The binder, a nanobody, covered a surface of an ABC transporter-like protein where loops met neighbouring helices, presenting aromatic and aliphatic side chains among polar and charged ones.

Target sequence: MTRLLEIRDLRASYNASEVLHGIDMNVEAGQVTALLGANGAGKTTTLRAICRFMARTSGKVTFRGQQIEDRSTEQIAVLGVGHVPDGRGTFLGLTTRENLYLGCHARKDRRAVEEDVERMYDYFPRLKERRAQQAGTLSGGEQQMLAIARALMARPALLLLDEPSFGLAPMMVRDIFAIMRRIRDEQQVAILLVEQNARIALELADTAYLLESGRIVKHGTSESMRGDDAVRRAYLGE

Starting nanobody: DVQLQESGGGLVQAGGSLRLSCAASGSVLSFKAMGWWRQAPGKEREFVARIIDNTDTKLADSVKGRFTISIDSAENTLALQMNRLKPEDTAVYYCFAVKLFQYWGQGTQVTVSS

In silico complex, binder last:
Amino acid sequence: MTRLLEIRDLRASYNASEVLHGIDMNVEAGQVTALLGANGAGKTTTLRAICRFMARTSGKVTFRGQQIEDRSTEQIAVLGVGHVPDGRGTFLGLTTRENLYLGCHARKDRRAVEEDVERMYDYFPRLKERRAQQAGTLSGGEQQMLAIARALMARPALLLLDEPSFGLAPMMVRDIFAIMRRIRDEQQVAILLVEQNARIALELADTAYLLESGRIVKHGTSESMRGDDAVRRAYLGE
Amino acid sequence: DVQLQESGGGLVQAGGSLRLSCAASGSVLSFKAMGWWRQAPGKEREFVARIIDNTDTKLADSVKGRFTISIDSAENTLALQMNRLKPEDTAVYYCFAVKLFQYWGQGTQVTVSS
């Protein structure tokens, strides 16, 4: 019933080079949606376009029943969209604890903020151990965990994740995806997940969209995508 | 969207002083945090100083007592006052600012000769 994010004819460009050529997709409340595709297909640009960040865009984007294509990036965040960009997005100049508290910029419920910090430490115990440490000295996986935790401190309705597995050891990827599954289940946050690794993305996602050369070429449930012969051959190594 | 520009770097003799400035597009008071990192040739970047909510300051142990970080409201800049400079302070100094994302400046060279 509840369509959290609705995208219609979304186009996006950097300078004169168009990257998204009119895409349509939806994200349902409390569900995980994957956007799959090879490098250069437009995955990162899609997340940036939703947030009106770095790319010139056109088309219609509706979030929680409101058109947001003319809002600033900051206004979109206040509306309940969290964005964890590629490159981890961690505030390297600040401590782990300082990163977490800056994630609740729009919140006024101070006692609940402390409870949420403890909840982030429960999801990510390594962050608690390193709470006084400068974030720039954390491992890449710990920085990724911190970026996700900081975005969750705003209690978003929708979390945008840009290749959270990139550059991480397989065990760290497994741990982060297990934690994201717990967070989806326990906090009912919707996730739009951009991933090149279709196998692990489809394990988490409820639905998926396949992006090729700036166009959506296929979509469906994760089950139907996993069973699709073209997807299996091109993206699952079968 | 957010642009940061450092200035005030240069060559100075050991024991001398420099004042770095970082200008931002928009008001420096609008950022949740600002600060400085530095990178000497062949070394990793290192934390120098940061200010949160325009008042809560922290400096690296290596510069405590010699450097001061502040917001200059009159000039709308972040400032780093560097006193009693040492050759090991030679580095490119990068300003950073935090709002929804973290932004970096282009860097300014500080060279301290013996």
């Amino acid at each position: 019933m509840t369509r959290l994010l609705e995208i219609r004819d979304l186009r996006a460009s950097y300078n004169a080079s168009e990257v998204l050529h009119g895409i349509d997709m939806n994200v349902e409340a409390g569900q995980v949606t994957a956007l799959l595709g090879a490098n250069g297909a437009g995955k990162t640009t899609t997340l940036r376009a939703i947030c009106r960040f770095m790319a010139r865009t056109s088309g219609k984007v509706t979030f929680r029943g409101q058109q947001i294509e003319d809002r600033s990036t900051e206004q979109i965040a206040v509306l309940g969209v969290g964005h964890v960009p590629d490159g981890r997005g961690t505030f390297l100049g600040l401590t782990t604890r300082e990163n977490l508290y800056l994630g609740c910029h729009a919140r006024k419920d101070r006692r609940a903020v402390e409870e949420d910090v403890e909840r982030m430490y429960d999801y990510f115990p390594r962050l608690k151990e390193r709470r006084a440490q400068q974030a720039g000295t954390l491992s890449g996986g710990e920085q990724q965990m911190l970026a996700i935790a900081r975005a969750l401190m705003a209690r978003p309705a929708l979390l945008l994740l840009d290749e959270p597995s990139f550059g991480l050891a397989p065990m760290m990827v497994r741990d982060i995806f297990a934690i994201m599954r717990r967070i989806r289940d326990e906090q009912q946050v919707a996730i739009l997940l951009v991933e090149q690794n279709a196998r692990i993305a489809l394990e988490l996602a409820d639905t998926a969209y396949l992006l090729e050369s700036g166009r959506i070429v296929k979509h469906g449930t994760s089950e139907s995508m996993r069973g699709d012969d073209a997807v299996r051959r091109a993206y699952l190594g079968e | 969207d957010v642009q940061l520009q450092e200035s005030g770097g240069g060559l100075v003799q050991a024991g001398g002083s420099l004042r770095l400035s970082c200008a931002a597009s928009g008001s420096v008071l609008s950022f949740k945090a600002m600060g400085w990192w530095r990178q000497a040739p062949g070394k990793e970047r290192e934390f120098v100083a940061r200010i949160i909510d325009n008042t809560d300051t922290k400096l690296a142990d290596s510069v405590k007592g010699r450097f001061t970080i502040s917001i200059d409201s009159a000039e709308n800049t972040l400032a780093l006052q560097m006193n009693r400079l040492k050759p090991e302070d030679t580095a490119v100094y990068y300003c950073f600012a935090v709002k929804l994302f973290q932004y970096w400046g282009q860097g300014t060279q500080v060279t301290v000769s013996s």

Numbering is sequential along each chain rather than by an antibody scheme. The nanobody's CDR3 initially reached from target Phe53 and Thr73 to the target loop spanning Phe91 to Leu94, while CDR2 faced target Glu98 and CDR1 lay near target Leu102 and His105. All structures, and the effects judged from their interfaces, were computed rather than measured.

L100H had a positive predicted effect and became the running best. In CDR3, Leu100 had rested against target Thr73, Glu74 and Ala77, whereas His100 kept Thr73 and exchanged the others for target Phe53. The flat imidazole ring may have suited this aromatic neighbour better than a branched aliphatic chain did.

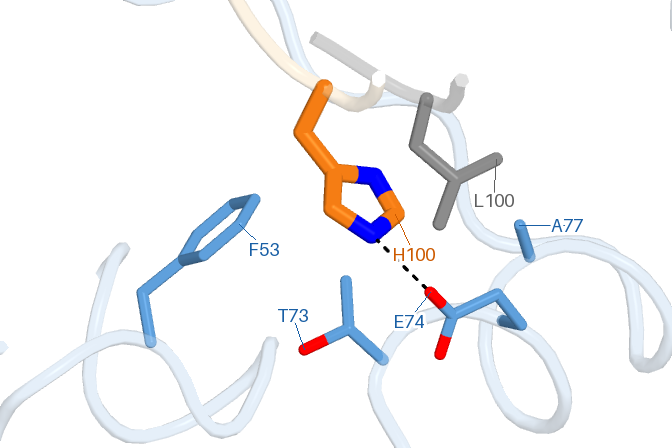
L100H is shown with the old side chain in gray, the new one in orange, and target Phe53, Thr73, Glu74 and Ala77 in blue. Here and below, any dashes link polar atoms that lie close in one sampled model; only those that persist from model to model count as bonds in the text.

For D53N/F96Q, the predicted effect was strongly negative, and the edits were dropped. In the running best, CDR2 Asp53 had packed against and hydrogen-bonded to target His105, and CDR3 Phe96 had covered target Gly93 and Leu94. The variant could not be placed reliably on the target. A polar amide was plausibly a poor substitute for a ring over that nonpolar patch, although the two edits were not separated.

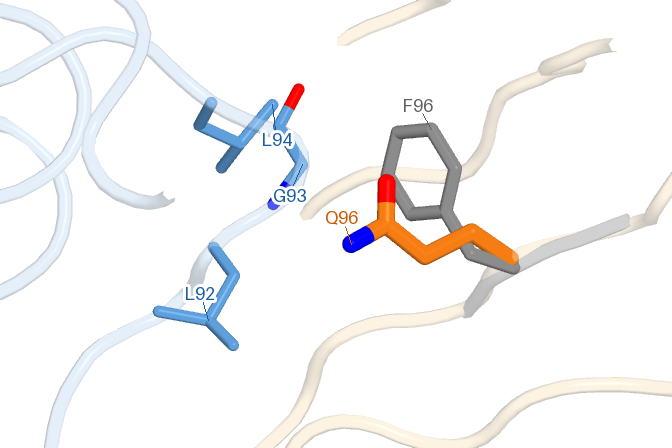
F96Q is shown near target Leu92, Gly93 and Leu94, with the variant laid onto the earlier design's pose.

K58R/F96S also had a strongly negative predicted effect and was discarded. CDR2 Lys58 had only grazed target Thr95 and Glu98, whereas Arg58 hydrogen-bonded to the backbone of target Gly93. Binder Ser96 met target Phe91 instead of Gly93 and Leu94. The nanobody shifted, gaining packing on target Leu102 and Gly93 but losing the contacts of its Ala33, Asp53 and His100 with target Leu94, His105 and Phe53, respectively. Removal of Phe96, shared with the preceding variant, was a plausible but unisolated cause.

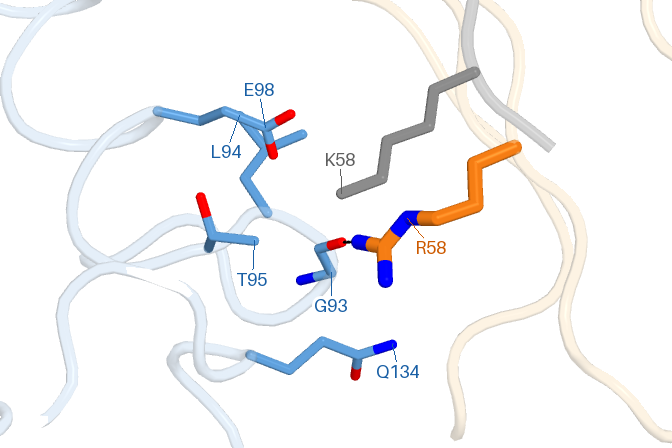
K58R is shown with target Gly93, Leu94, Thr95, Glu98 and Gln134.

The predicted effect of K32L/N54K was positive, and both edits were carried forward. In CDR1, Lys32 had made only glancing contact with target Leu102 in the running best, while Leu32 packed against target His105. CDR2 position 54 had no consistent partner before or after, and binder Asp53 lost its hydrogen bond to target His105. Nonpolar packing on the histidine ring may have outweighed that loss, though a contribution from Lys54 could not be excluded.

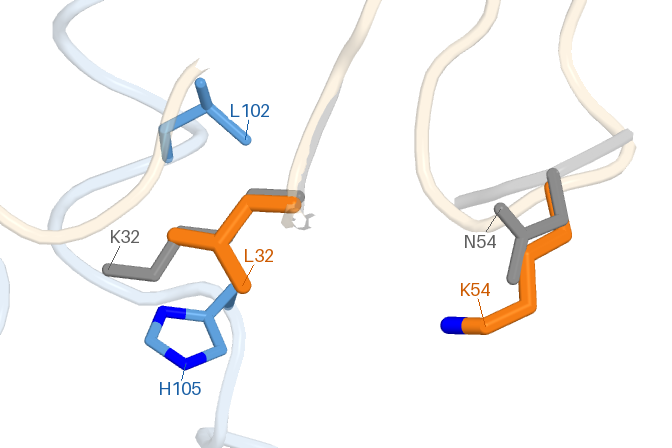
K32L/N54K is shown with target Leu102 and His105.

F101I/Q102E gave a positive predicted effect and joined the running best. In CDR3, Phe101 had contacted target Phe53, Met54, Pro85 and Arg88, of which the smaller Ile101 retained Phe53 and Arg88. Binder Glu102, like the glutamine before it, lay against target Phe91 and Leu92 and hydrogen-bonded to the backbone of Leu92 and Gly93. Framework Trp104 newly reached target Gly93. A carboxylate can be a strong acceptor for backbone amides, and a smaller neighbour may have let CDR3 settle, but the contacts did not establish which edit mattered.

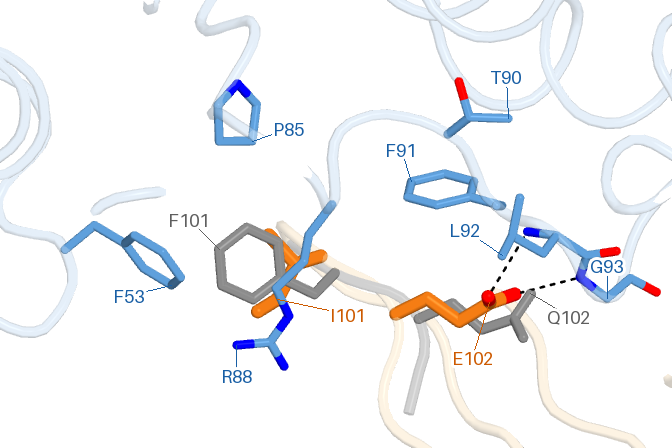
F101I/Q102E is shown with target Phe53, Pro85, Arg88 and Thr90 to Gly93.

The reversion H100L was negative in its predicted effect, so histidine stayed. By this stage, binder His100 packed against target Phe53, Thr73 and His83 and hydrogen-bonded to His83, a strand residue. Leu100 retained only Phe53. This single edit suggested that the site preferred a ring able to pack and hydrogen-bond over purely hydrophobic bulk.

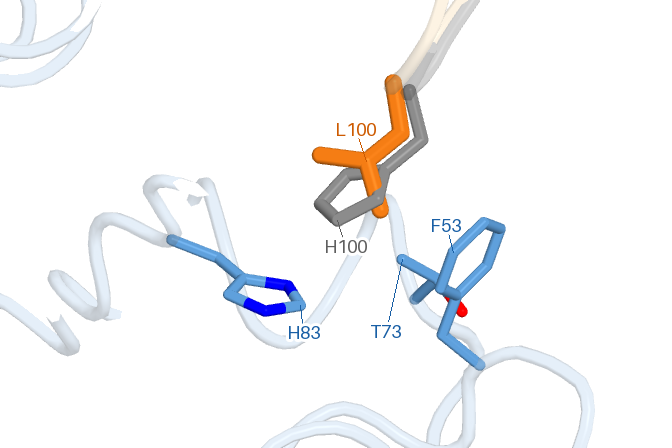
H100L is shown with target Phe53, Thr73 and His83.

With H100Y/I101T, the predicted effect was negative and the running best was unchanged. Binder Tyr100 preserved the packing on target Phe53 and Thr73 and the hydrogen bond to His83, but no longer packed against His83. Binder Thr101 kept target Phe53 and lost Arg88. The longer phenol may have fitted less closely, or threonine may have offered too little nonpolar surface; retaining the hydrogen bond was not enough.

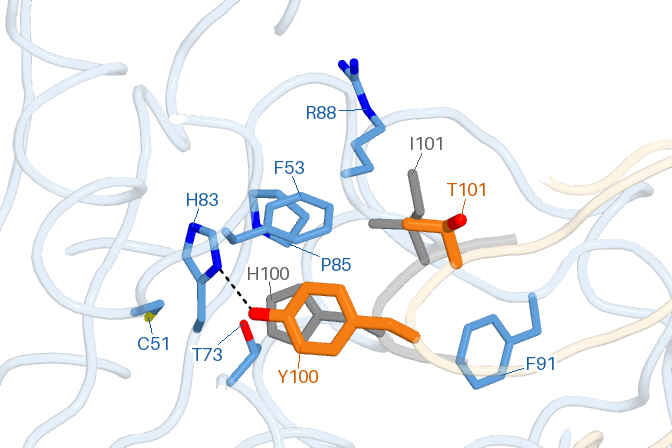
H100Y/I101T is shown with target residues including Phe53, Thr73, His83 and Arg88.

R50S/I101T produced a large negative predicted effect and was not kept. CDR2 Arg50 had lain along target Leu94 and formed a salt bridge with target Glu98, while binder Ile101 had contacted target Phe53 and Arg88. No dependable binding mode emerged for the variant. Serine lacked both the reach and the charge of arginine, which probably compounded any cost of threonine.

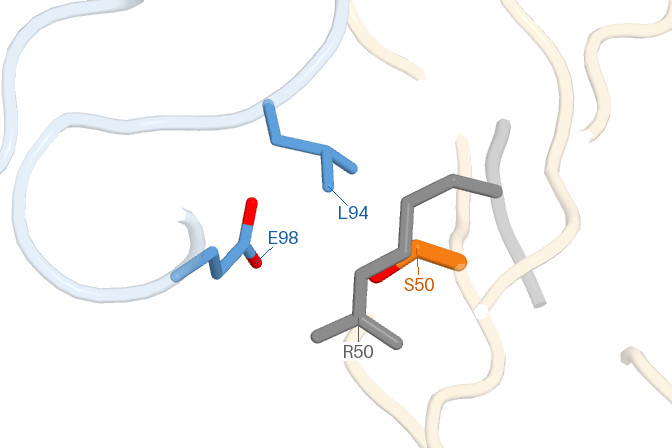
R50S is shown with target Leu94 and Glu98.

The predicted effect of I101H/Y103F was strongly negative, and neither edit was retained. Binder His101 touched target Phe53 but not Arg88. CDR3 Tyr103 had brushed those same residues, whereas Phe103 had no stable partner. Neighbouring binder His100 gained target Glu74 but lost its packing on Phe53 and Thr73 and its hydrogen bond to His83, so part of the cost may have come from disturbing an unedited residue.

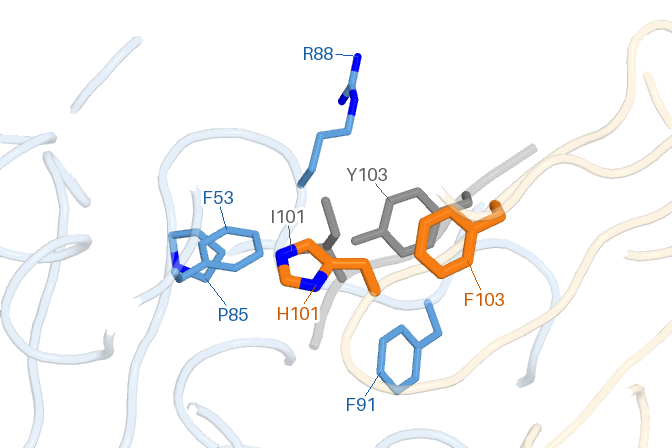
I101H/Y103F is shown with target Phe53, Pro85, Arg88 and Phe91.

R50K/I52L, in CDR2, had a negative predicted effect and was set aside. Lys50 kept the salt bridge to target Glu98 but packed on that residue instead of Leu94. Binder Leu52 added target Leu94 to the Glu98 contact made by Ile52. Elsewhere, binder Leu32 gained target Leu102, and framework Phe47 lost target Gln134. Conserving the charge may have limited the cost without reproducing the fit of arginine, although the edits were not tested apart.

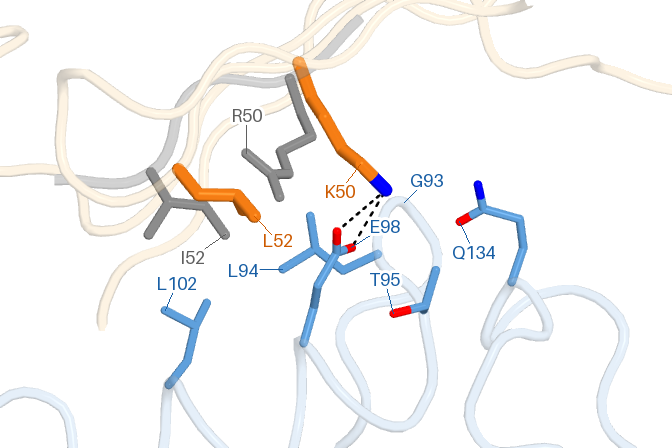
R50K/I52L is shown with target residues including Leu94, Glu98, Leu102 and Gln134.

For H100N/Y103F, the predicted effect was negative, leaving the running best in place. Binder Asn100 held on to target Phe53 but lost Thr73 and His83, including the hydrogen bond. Binder Phe103 again lacked the marginal contacts of tyrosine. Asparagine, though polar, was perhaps too small to span the site as histidine had.

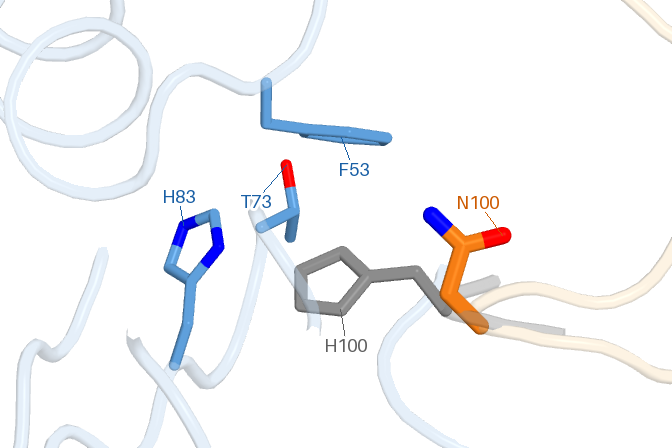
H100N is shown with target Phe53, Thr73 and His83.

L32W/E102F was strongly negative in its predicted effect and was dropped. It replaced the binder leucine that lay against target His105 and the glutamate that engaged the backbone of target Leu92 and Gly93, and the modelled placement became uncertain. A phenylalanine side chain could not accept those hydrogen bonds, and either bulky ring might have crowded the interface.

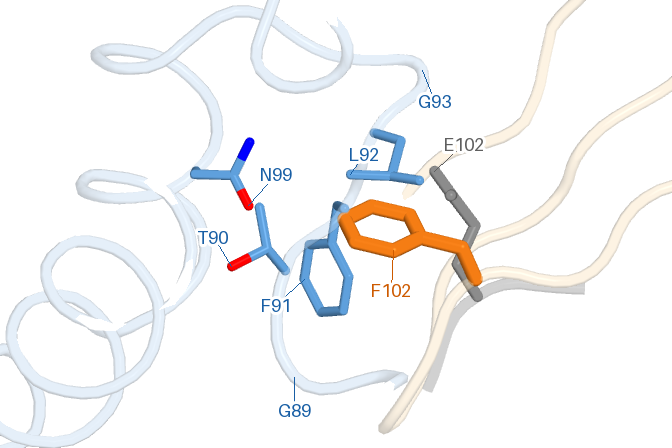
E102F is shown near target Gly89 to Gly93 and Asn99, with the variant laid onto the earlier design's pose.

R50I alone had a large negative predicted effect and was not adopted. Without binder Arg50, which had joined target Leu94 and Glu98, the nanobody found no reliable orientation. Isoleucine offered hydrophobic surface but could not pair with a carboxylate. Together with the serine and lysine variants, this pointed to a need for a long, positively charged side chain.

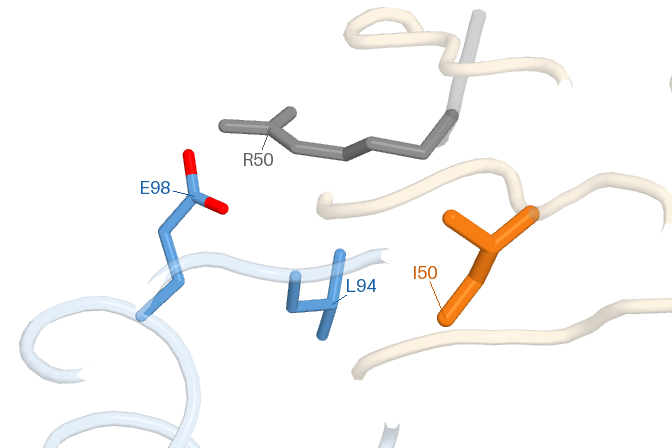
R50I is shown with target Leu94 and Glu98.

L32N/H100G gave a strongly negative predicted effect, and the running best stood. Binder Asn32 only skimmed target Leu102 and His105, where leucine had packed on His105. Binder Gly100 gave up target Phe53, Thr73 and His83 for a faint contact with Phe91. Both edits removed packing, and glycine may also have loosened CDR3.

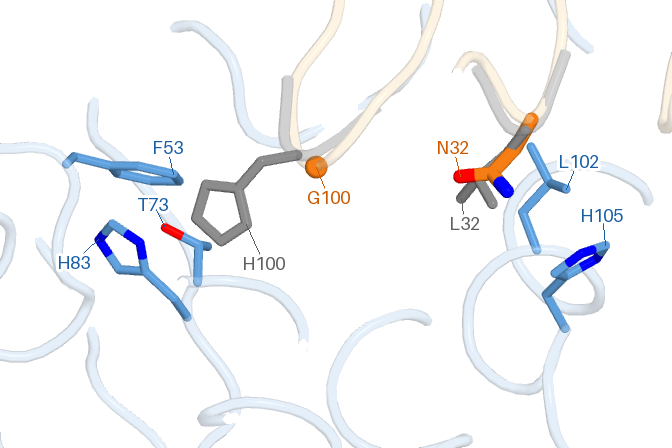
L32N/H100G is shown with target Phe53, Thr73, His83, Leu102 and His105.

With I101R/E102L, the predicted effect was strongly negative, and the edits were rejected. Binder Ile101 had rested on target Phe53 and Arg88, and Glu102 had held the backbone of target Leu92 and Gly93, but the variant yielded no trustworthy complex. The new arginine might have been repelled by target Arg88, while leucine could supply no side-chain hydrogen bonds.

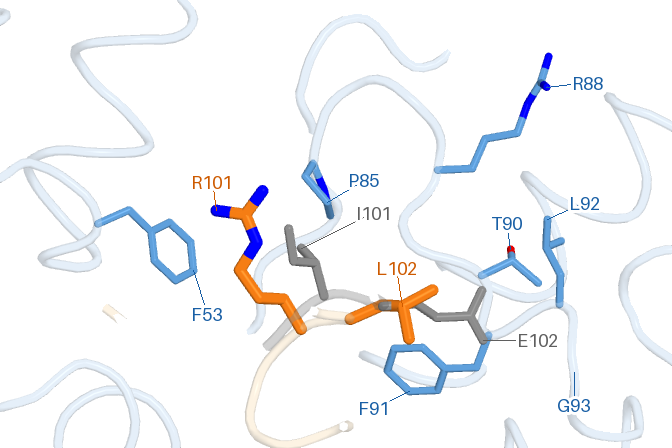
I101R/E102L is shown with target Phe53, Pro85, Arg88 and Thr90 to Gly93.

The best design overall carried K32L/N54K/L100H/F101I/Q102E. Their combined predicted effect relative to the start was strongly positive, and the interface was modelled with confidence.

Final nanobody: DVQLQESGGGLVQAGGSLRLSCAASGSVLSFLAMGWWRQAPGKEREFVARIIDKTDTKLADSVKGRFTISIDSAENTLALQMNRLKPEDTAVYYCFAVKHIEYWGQGTQVTVSS

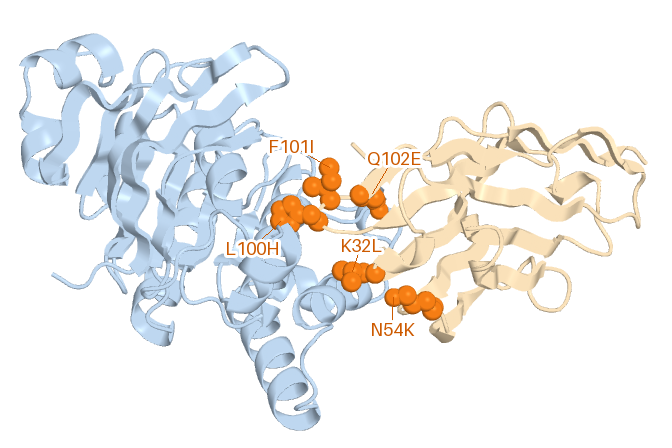
The final complex is shown with the target in pale blue, the binder in pale orange, and side chains that differ from the start as orange spheres.

Against this target, the predictions favored a binder that enclosed the loop from target Phe91 to Leu94. Binder Phe96, Val98, Trp37 and Trp104 supplied packing there, and position 102 supplied a hydrogen-bond acceptor, glutamate in the best design, for the loop's backbone. Target Glu98 called for a long cation at binder position 50, preferably arginine, with binder Lys58 adding a salt bridge in the final model. Around target Phe53, the favored binder residues were histidine at 100, which also reached target Thr73 and His83, and a compact hydrophobic residue such as isoleucine at 101. Leucine at binder position 32 covered target His105.

The predictions argued most directly against aliphatic replacements for binder Arg50 or His100. On the weaker evidence of paired edits, they also disfavored polar residues at binder position 96, polar or cationic ones at 101, hydrophobic ones at 102, and very bulky or small polar ones at 32.